Substitutions in a helical minibinder against a bacterial cell wall-binding protein

The surface that the binder covered on this bacterial cell wall-binding protein was made of helices and the loops between them. It mixed tyrosines and aliphatic side chains with many charged residues. The binder, 82 residues long, laid two helices across it.

Target sequence: MIKDLPPLRQAYVDEVKGLEEVVLSLRASGATPEQVARTVSQMRRDIGVKYKDLTPPEKLEEIYARNMRVYQDKLGPTIEYLRAQGKSWEQIAESAIRSGGKDLGL

Starting binder sequence: SETAMERFMRRARRRIRRIIRNQQPLIRALARRRLAAAGDGDGDGDDEAVEEAMEEIVVESMFAMIDEIYGNLDDLDEEEAQ

Computed backbone of the complex, before any changes:
């Protein structure tokens, strides 16, 4: 069992943390709160796809099983879903750059 | 033989269809919001575009939740021991 994949997972966490600088840069260049949130949310998803493609298949099955157990058939935190719940653009951008995503209220 | 990725995608497609079937009004409303934000002038009469956006939303929702699990594996390992 590849229980310990710290280099791959650490790289994912580091790349997600790098989105904080992207937020700051976008704001400094005059992006609206909506533009910031949409951009970093897409970058967060692209990072996720990249690292899932690098993850061994047996670990992917473990992650999927946890996802089913935790979320069942609930909808996750897409932009449209978060906006329908009343989240501000700033809240959406903040959730996209945080490790772990616990602030989404799921 | 079927790879782990193929099995994952097959299970994911079944789950996507179930989510859409059980929550269609909500997912359709979210899909319309996505199309309106994109400035798509065909959103009022294009059922194919709405259906495609519905599937995209559920797929993105599922991946967003998987991203949360991926980022929190250490925290969840303690709960999983139960």

Every structure and binding outcome described here was computed rather than measured. Each mutant was built on the template, meaning the best design up to that point, and compared with it. Substituted positions always refer to the binder.

1. The first mutant combined L to I at position 30, S to D at 61, M to L at 65 and E to A at 80. It ranked worse and was not kept. In the template, binder L30 lay against target E80 and Y81, S61 hydrogen-bonded to the backbone of target G76, and M65 rested on target Y71, K74 and G76. The binder's own E80 formed a salt bridge with target R66. The mutant could not be placed with confidence, so it was unclear which change mattered.

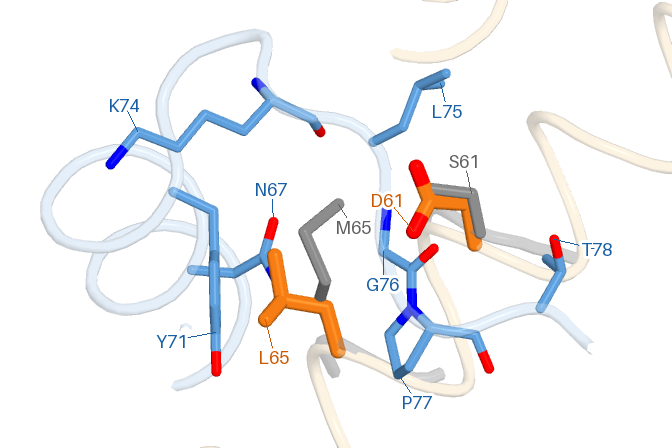
M to L at 65 and S to D at 61, laid onto the template's pose near target Y71, K74, L75 and G76, with old side chains gray, new ones orange and target residues blue. Throughout, dashed lines are the polar contacts of just the one model drawn; only those that persist from model to model count as bonds in the text.

2. With L to F at position 26, L to T at 30, E to K at 60 and M to R at 65, predicted binding was weaker, and the template stayed. Binder L26 had touched target L75, while E60 sat near the like charge of target E80. A lysine might have eased that repulsion, but the mutant also made the hydrophobic positions 30 and 65 polar. No reliable pose emerged to separate these effects.

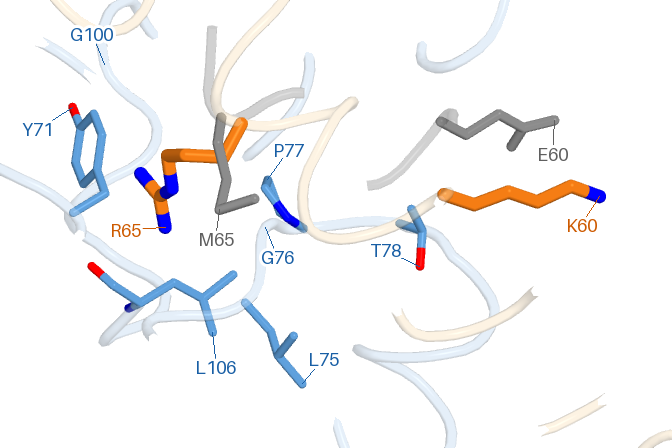
M to R at 65 and E to K at 60, with target Y71, L75, G76, P77 and T78.

3. A single substitution, I to F at position 66, increased predicted affinity. The isoleucine, in the second helix, had touched target K52 and N67. The phenylalanine kept K52 and reached target L60, I63 and Y64, which suggested that the larger, flat ring filled a hydrophobic patch better. This mutant became the template.

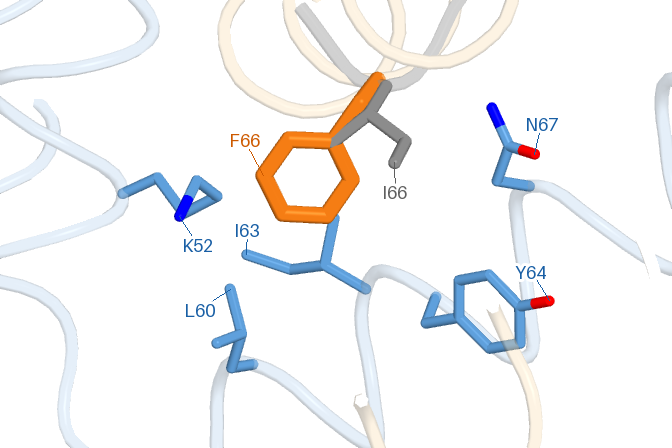
I to F at 66, among target K52, L60, I63, Y64 and N67.

4. Next came E to Q at position 60, S to R at 61, F to W at 63 and L to Y at 76, a set computed to be strongly unfavorable. In the template, binder E60 now paired with target R45, S61 sat against target L75 and G76, F63 covered target R45, G48, V49 and K52, and L76 touched target R66. Removing a charge while enlarging the other side chains may have spoiled the fit, though the pose was too uncertain to tell. The mutant was dropped.

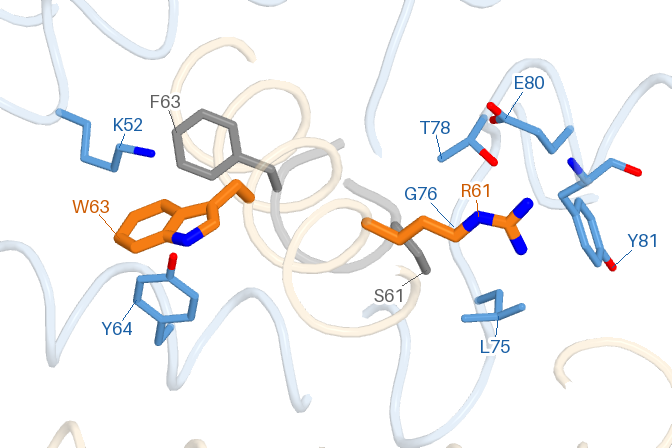
S to R at 61 and F to W at 63, with target K52, Y64, L75 and G76.

5. The mutant carrying S to A at position 61, Y to W at 70 and L to F at 76 ranked far worse and was set aside. Alanine removed the hydroxyl of binder S61, the likely partner of the target G76 backbone. Binder Y70 had lain against target R9, Y12 and I63 and hydrogen-bonded to T55, and binder L76 had rested on target R66. With no trustworthy model of the new complex, no single substitution could be blamed.

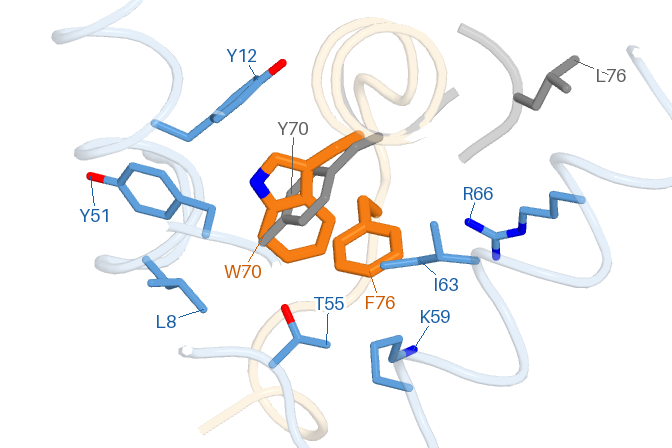
Y to W at 70 and L to F at 76, near target Y12, Y51, T55, I63 and R66.

6. Predicted binding was stronger with R to L at position 11 and D to L at 75. Binder R11 had made a backbone hydrogen bond with target Y64, which the leucine only grazed. Binder D75 had no consistent partner, whereas its replacement leaned on target K102, probably along the lysine's hydrocarbon stem. That added packing may have helped, but the substitutions were not tested apart. Both were carried forward.

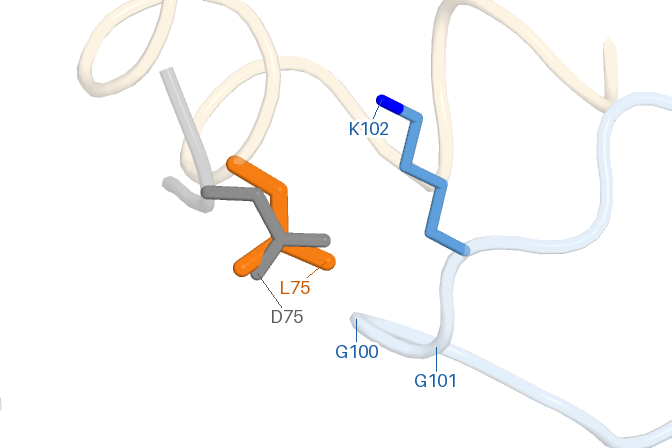
D to L at 75, beside target G100, G101 and K102.

7. On its own, E to R at position 68 was computed to be unfavorable and was not adopted. The glutamate had rested on target P77. The arginine hydrogen-bonded to target S95 but also brought its positive charge close to target R44, and binder M65 lost touch with target N67. In this setting, the repulsion may have outweighed the new hydrogen bonds.

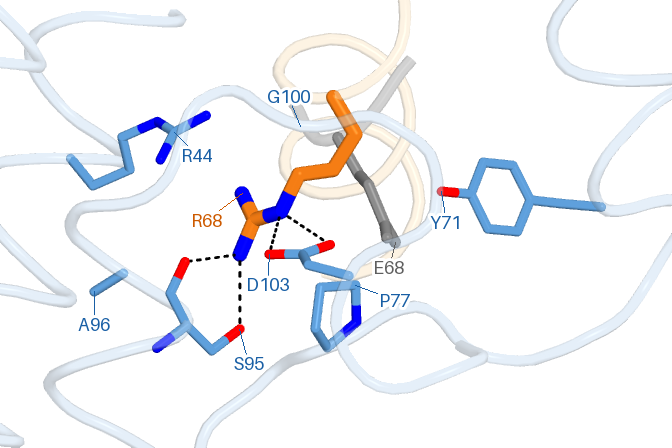
E to R at 68, with target R44, P77 and S95.

8. Combining F to Y at position 8, F to E at 63 and E to R at 68 raised predicted affinity, and all three entered the template. Binder Y8 added target L60 to the existing contact with Y64. Binder F63 had only brushed target K52, but E63 formed salt bridges with both R45 and K52 and touched V49. Binder R68 again bonded to target S95 near R44, and also lay along P77, G100 and G101. Since the arginine alone had ranked worse, the gain seemed to depend on its companions, perhaps because E63 offset the positive charge in this region.

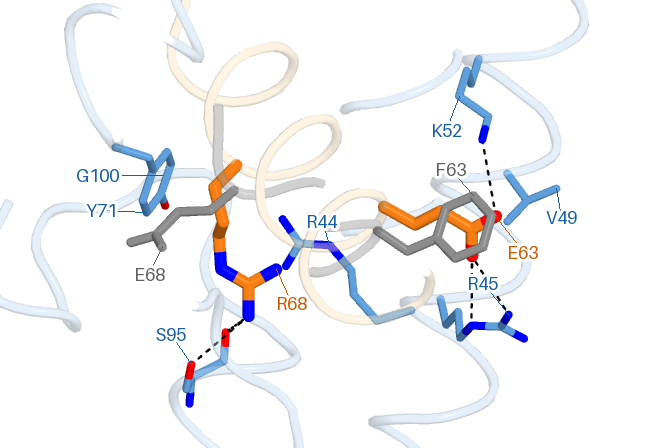
E to R at 68 and F to E at 63, with target R44, R45, V49, K52 and S95.

9. Y to W at position 70, now made alone, left predicted binding essentially unchanged, so the template kept its tyrosine. The tryptophan preserved the contacts with target R9, Y12, Y51 and I63, reached L8 and hydrogen-bonded to T55. Meanwhile binder R68 slipped away from target G100 and G101. The site appeared to accept either ring, making tryptophan an unlikely sole cause of the result for mutant 5.

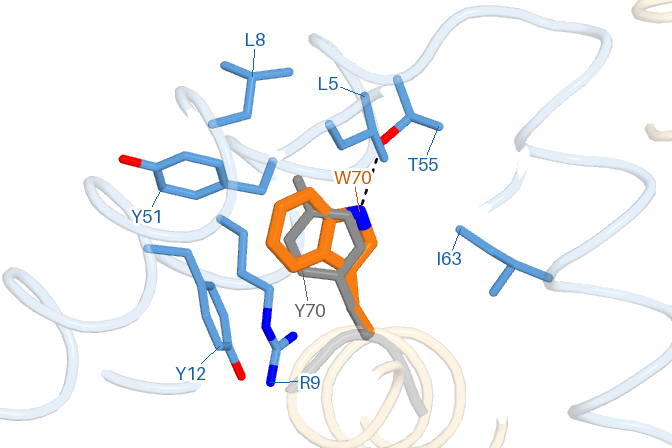
Y to W at 70, surrounded by target L8, R9, Y12, Y51, T55 and I63.

10. Predicted affinity decreased sharply with R to P at position 7 and R to Q at 18, and neither was kept. Both arginines sat in the first helix, R7 forming a salt bridge with target E61 and R18 with target D73. Neither replacement held a lasting contact. Binder R15 picked up a salt bridge to target D73, apparently without making up the loss. Proline, which lacks a backbone amide hydrogen, may also have disturbed the helix.

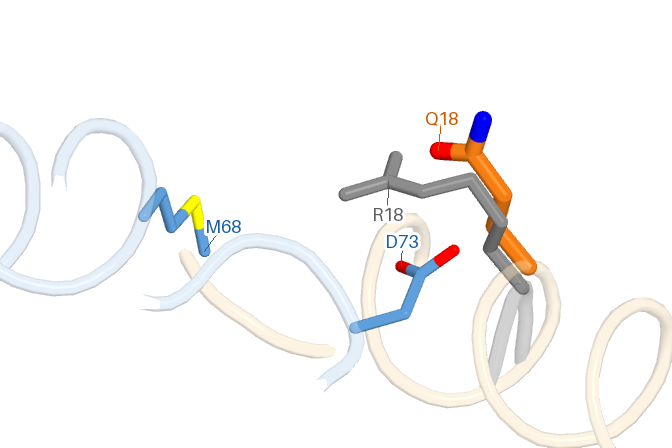
R to Q at 18, near target M68 and D73.

11. The pairing of A to D at position 64 with F to I at 66 ranked much worse and was discarded. The aspartate touched target P77 as the alanine had, placing a charge against a nonpolar ring. The isoleucine gave up target K52, L60 and I63 for Y64 and N67, and binder M5 and Y8 also lost target L60. This agreed with mutant 3, although the aspartate could have shared the cost.

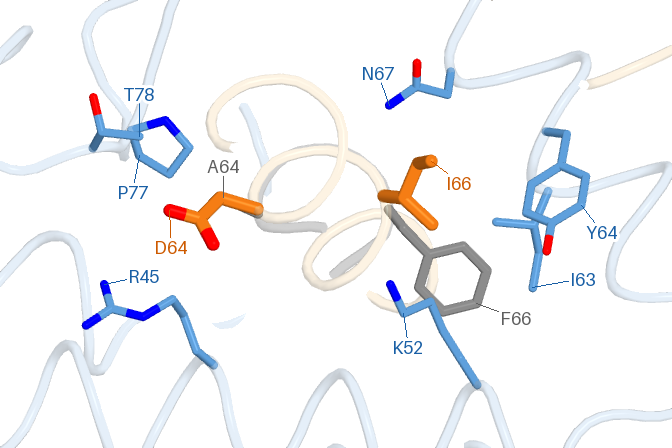
F to I at 66 and A to D at 64, with target K52, I63, Y64, N67 and P77.

12. Introducing L to F at position 11 and I to F at 27 made predicted binding far weaker, leaving the template as it was. Binder L11 had by now settled against target Y64, but F11 only skimmed target M68. Binder F27 still touched target L75. The whole binder shifted, with A4 leaving target P57, and M5 and Y8 leaving target L60. One or both rings were probably too bulky for the original pose.

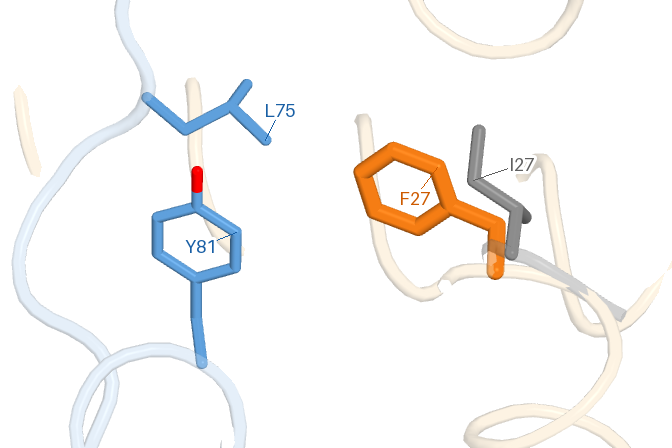
I to F at 27, with the old binder laid onto the new pose beside target L75 and Y81.

13. Together, Y to F at position 8, F to I at 66, R to E at 68 and G to A at 71 were computed to be unfavorable, and none was retained. Binder F8 kept target L60 and Y64, so those contacts did not need the hydroxyl. Binder E68 hydrogen-bonded to target Y71 instead of S95, and A71 added a contact with target Y12. Binder I66 touched only target N67. Losing the ring at 66 was a plausible cause, though it was not isolated here.

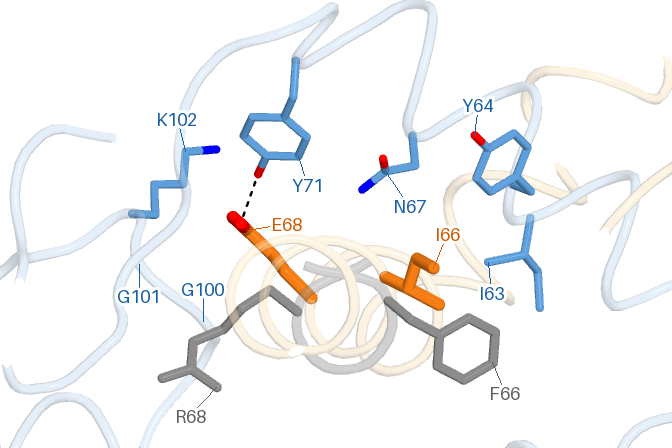
R to E at 68 and F to I at 66, with target I63, Y64, N67, Y71 and G100.

14. F to L at position 66 lowered predicted affinity by itself, so the phenylalanine stayed. Much like isoleucine, leucine lay against target Y64 and N67 and missed K52, L60 and I63. Hydrophobicity alone was apparently not enough, and the site seemed to need the ring's reach and shape.

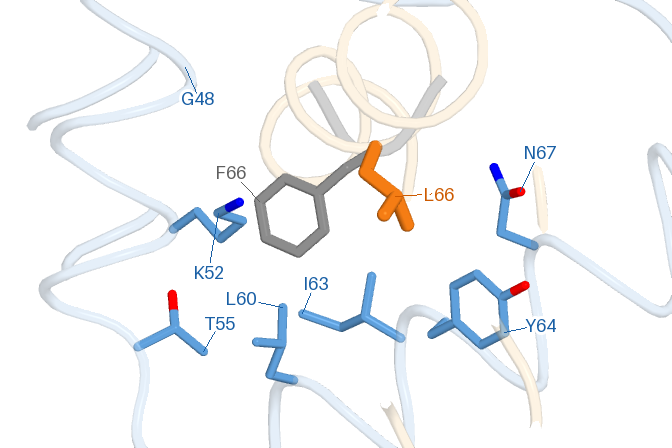
F to L at 66, among target K52, L60, I63, Y64 and N67.

15. A mutant with A to L at position 12, I to V at 57, A to N at 64 and Y to W at 70 ranked better and became the template. Binder positions 12 and 57 stayed at the fringe, near target Y64 and T78 respectively. Binder N64 kept the contact with target P77 and added a hydrogen bond to its backbone. Binder W70 lay against target L8, Y12 and I63. Elsewhere, binder E60 gained a salt bridge with target R45, while E63 lost its bridge with target K52. Because tryptophan alone had been neutral, the asparagine was a plausible but unproven source of the gain.

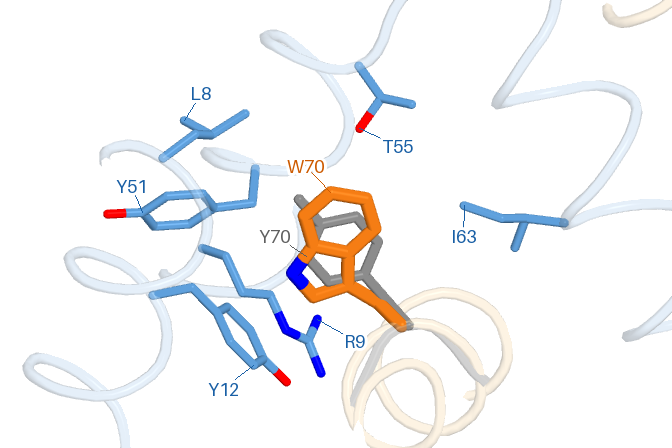
Y to W at 70, with target L8, R9, Y12 and I63.

16. Predicted binding was much weaker after Y to N at position 8, F to Y at 66, G to N at 71 and L to I at 73, so none was carried forward. Binder N8 left target L60 and Y64 for E61 and the P57 backbone, and I73 lost target R66. Binder Y66 kept the phenylalanine's contacts and hydrogen-bonded to target T55, while N71 bonded to target Y12. The new hydrogen bonds seemed not to repay the lost packing, which included that of binder M5 and L11.

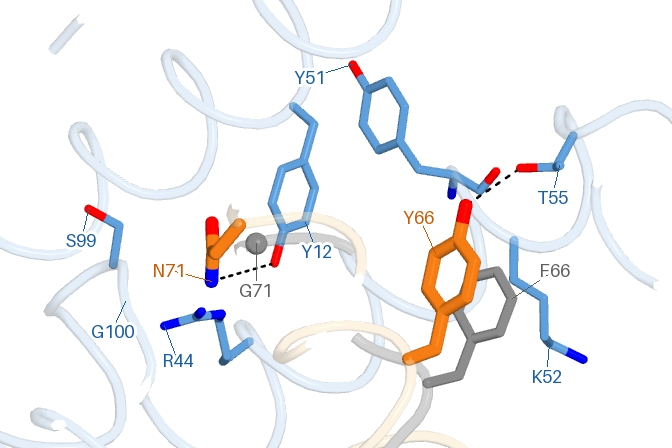
F to Y at 66 and G to N at 71, with target Y12, K52, T55 and S99.

17. R to P at position 18 with L to M at 26 decreased predicted affinity greatly, and the template stood. The methionine touched target L75 just as the leucine had. The proline lost the salt bridge with target D73, and binder R15 lost its hydrogen bond to target N67. A missing charge and a distorted first helix were both likely contributors.

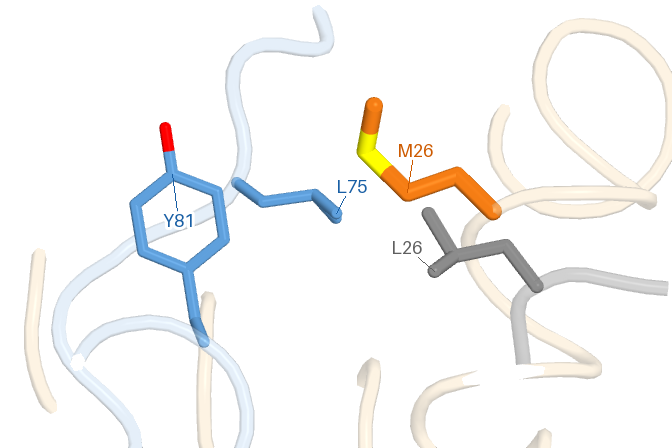
L to M at 26, beside target L75 and Y81.

The best design overall was mutant 15, which ranked far better than the start and had a confidently predicted interface. It carried the substitutions from mutants 3, 6, 8 and 15.

Final binder sequence: SETAMERYMRLLRRRIRRIIRNQQPLIRALARRRLAAAGDGDGDGDDEAVEEAMEEVVVESMENMFDRIWGNLDLLDEEEAQ

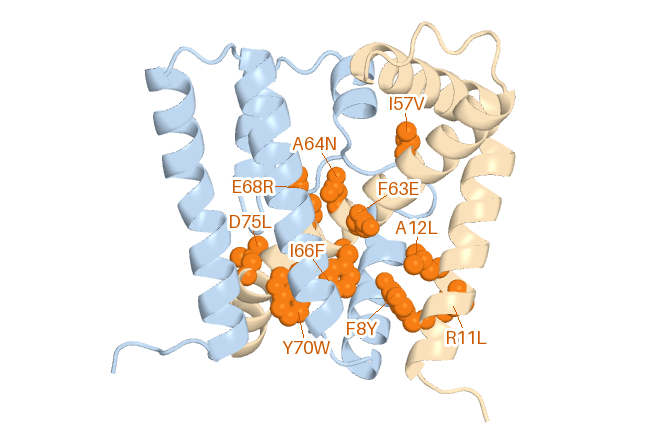
The whole final complex, with the target pale blue, the binder pale orange and side chains that differ from the start as orange spheres.

For this target, the predictions most clearly favored phenylalanine at binder position 66, against target K52, L60 and I63. Position 70 accepted tyrosine or tryptophan beside target Y12. Evidence from combined substitutions supported an aromatic ring at 8 for target L60 and Y64, and arginines at 7 and 18 for target E61 and D73. The best design also placed glutamates at 60 and 63 by target R45, serine at 61 and asparagine at 64 by the target G76 and P77 backbone, and hydrophobic side chains at 26, 27, 30 and 65 along target Y71 to Y81.

The predictions argued against leucine or isoleucine at 66, and against arginine at 68 without accompanying changes. Less certainly, since these came in combinations, they disfavored prolines in the first helix, bulky rings at 11 and 27, aspartate at 64, and giving up the serine at 61.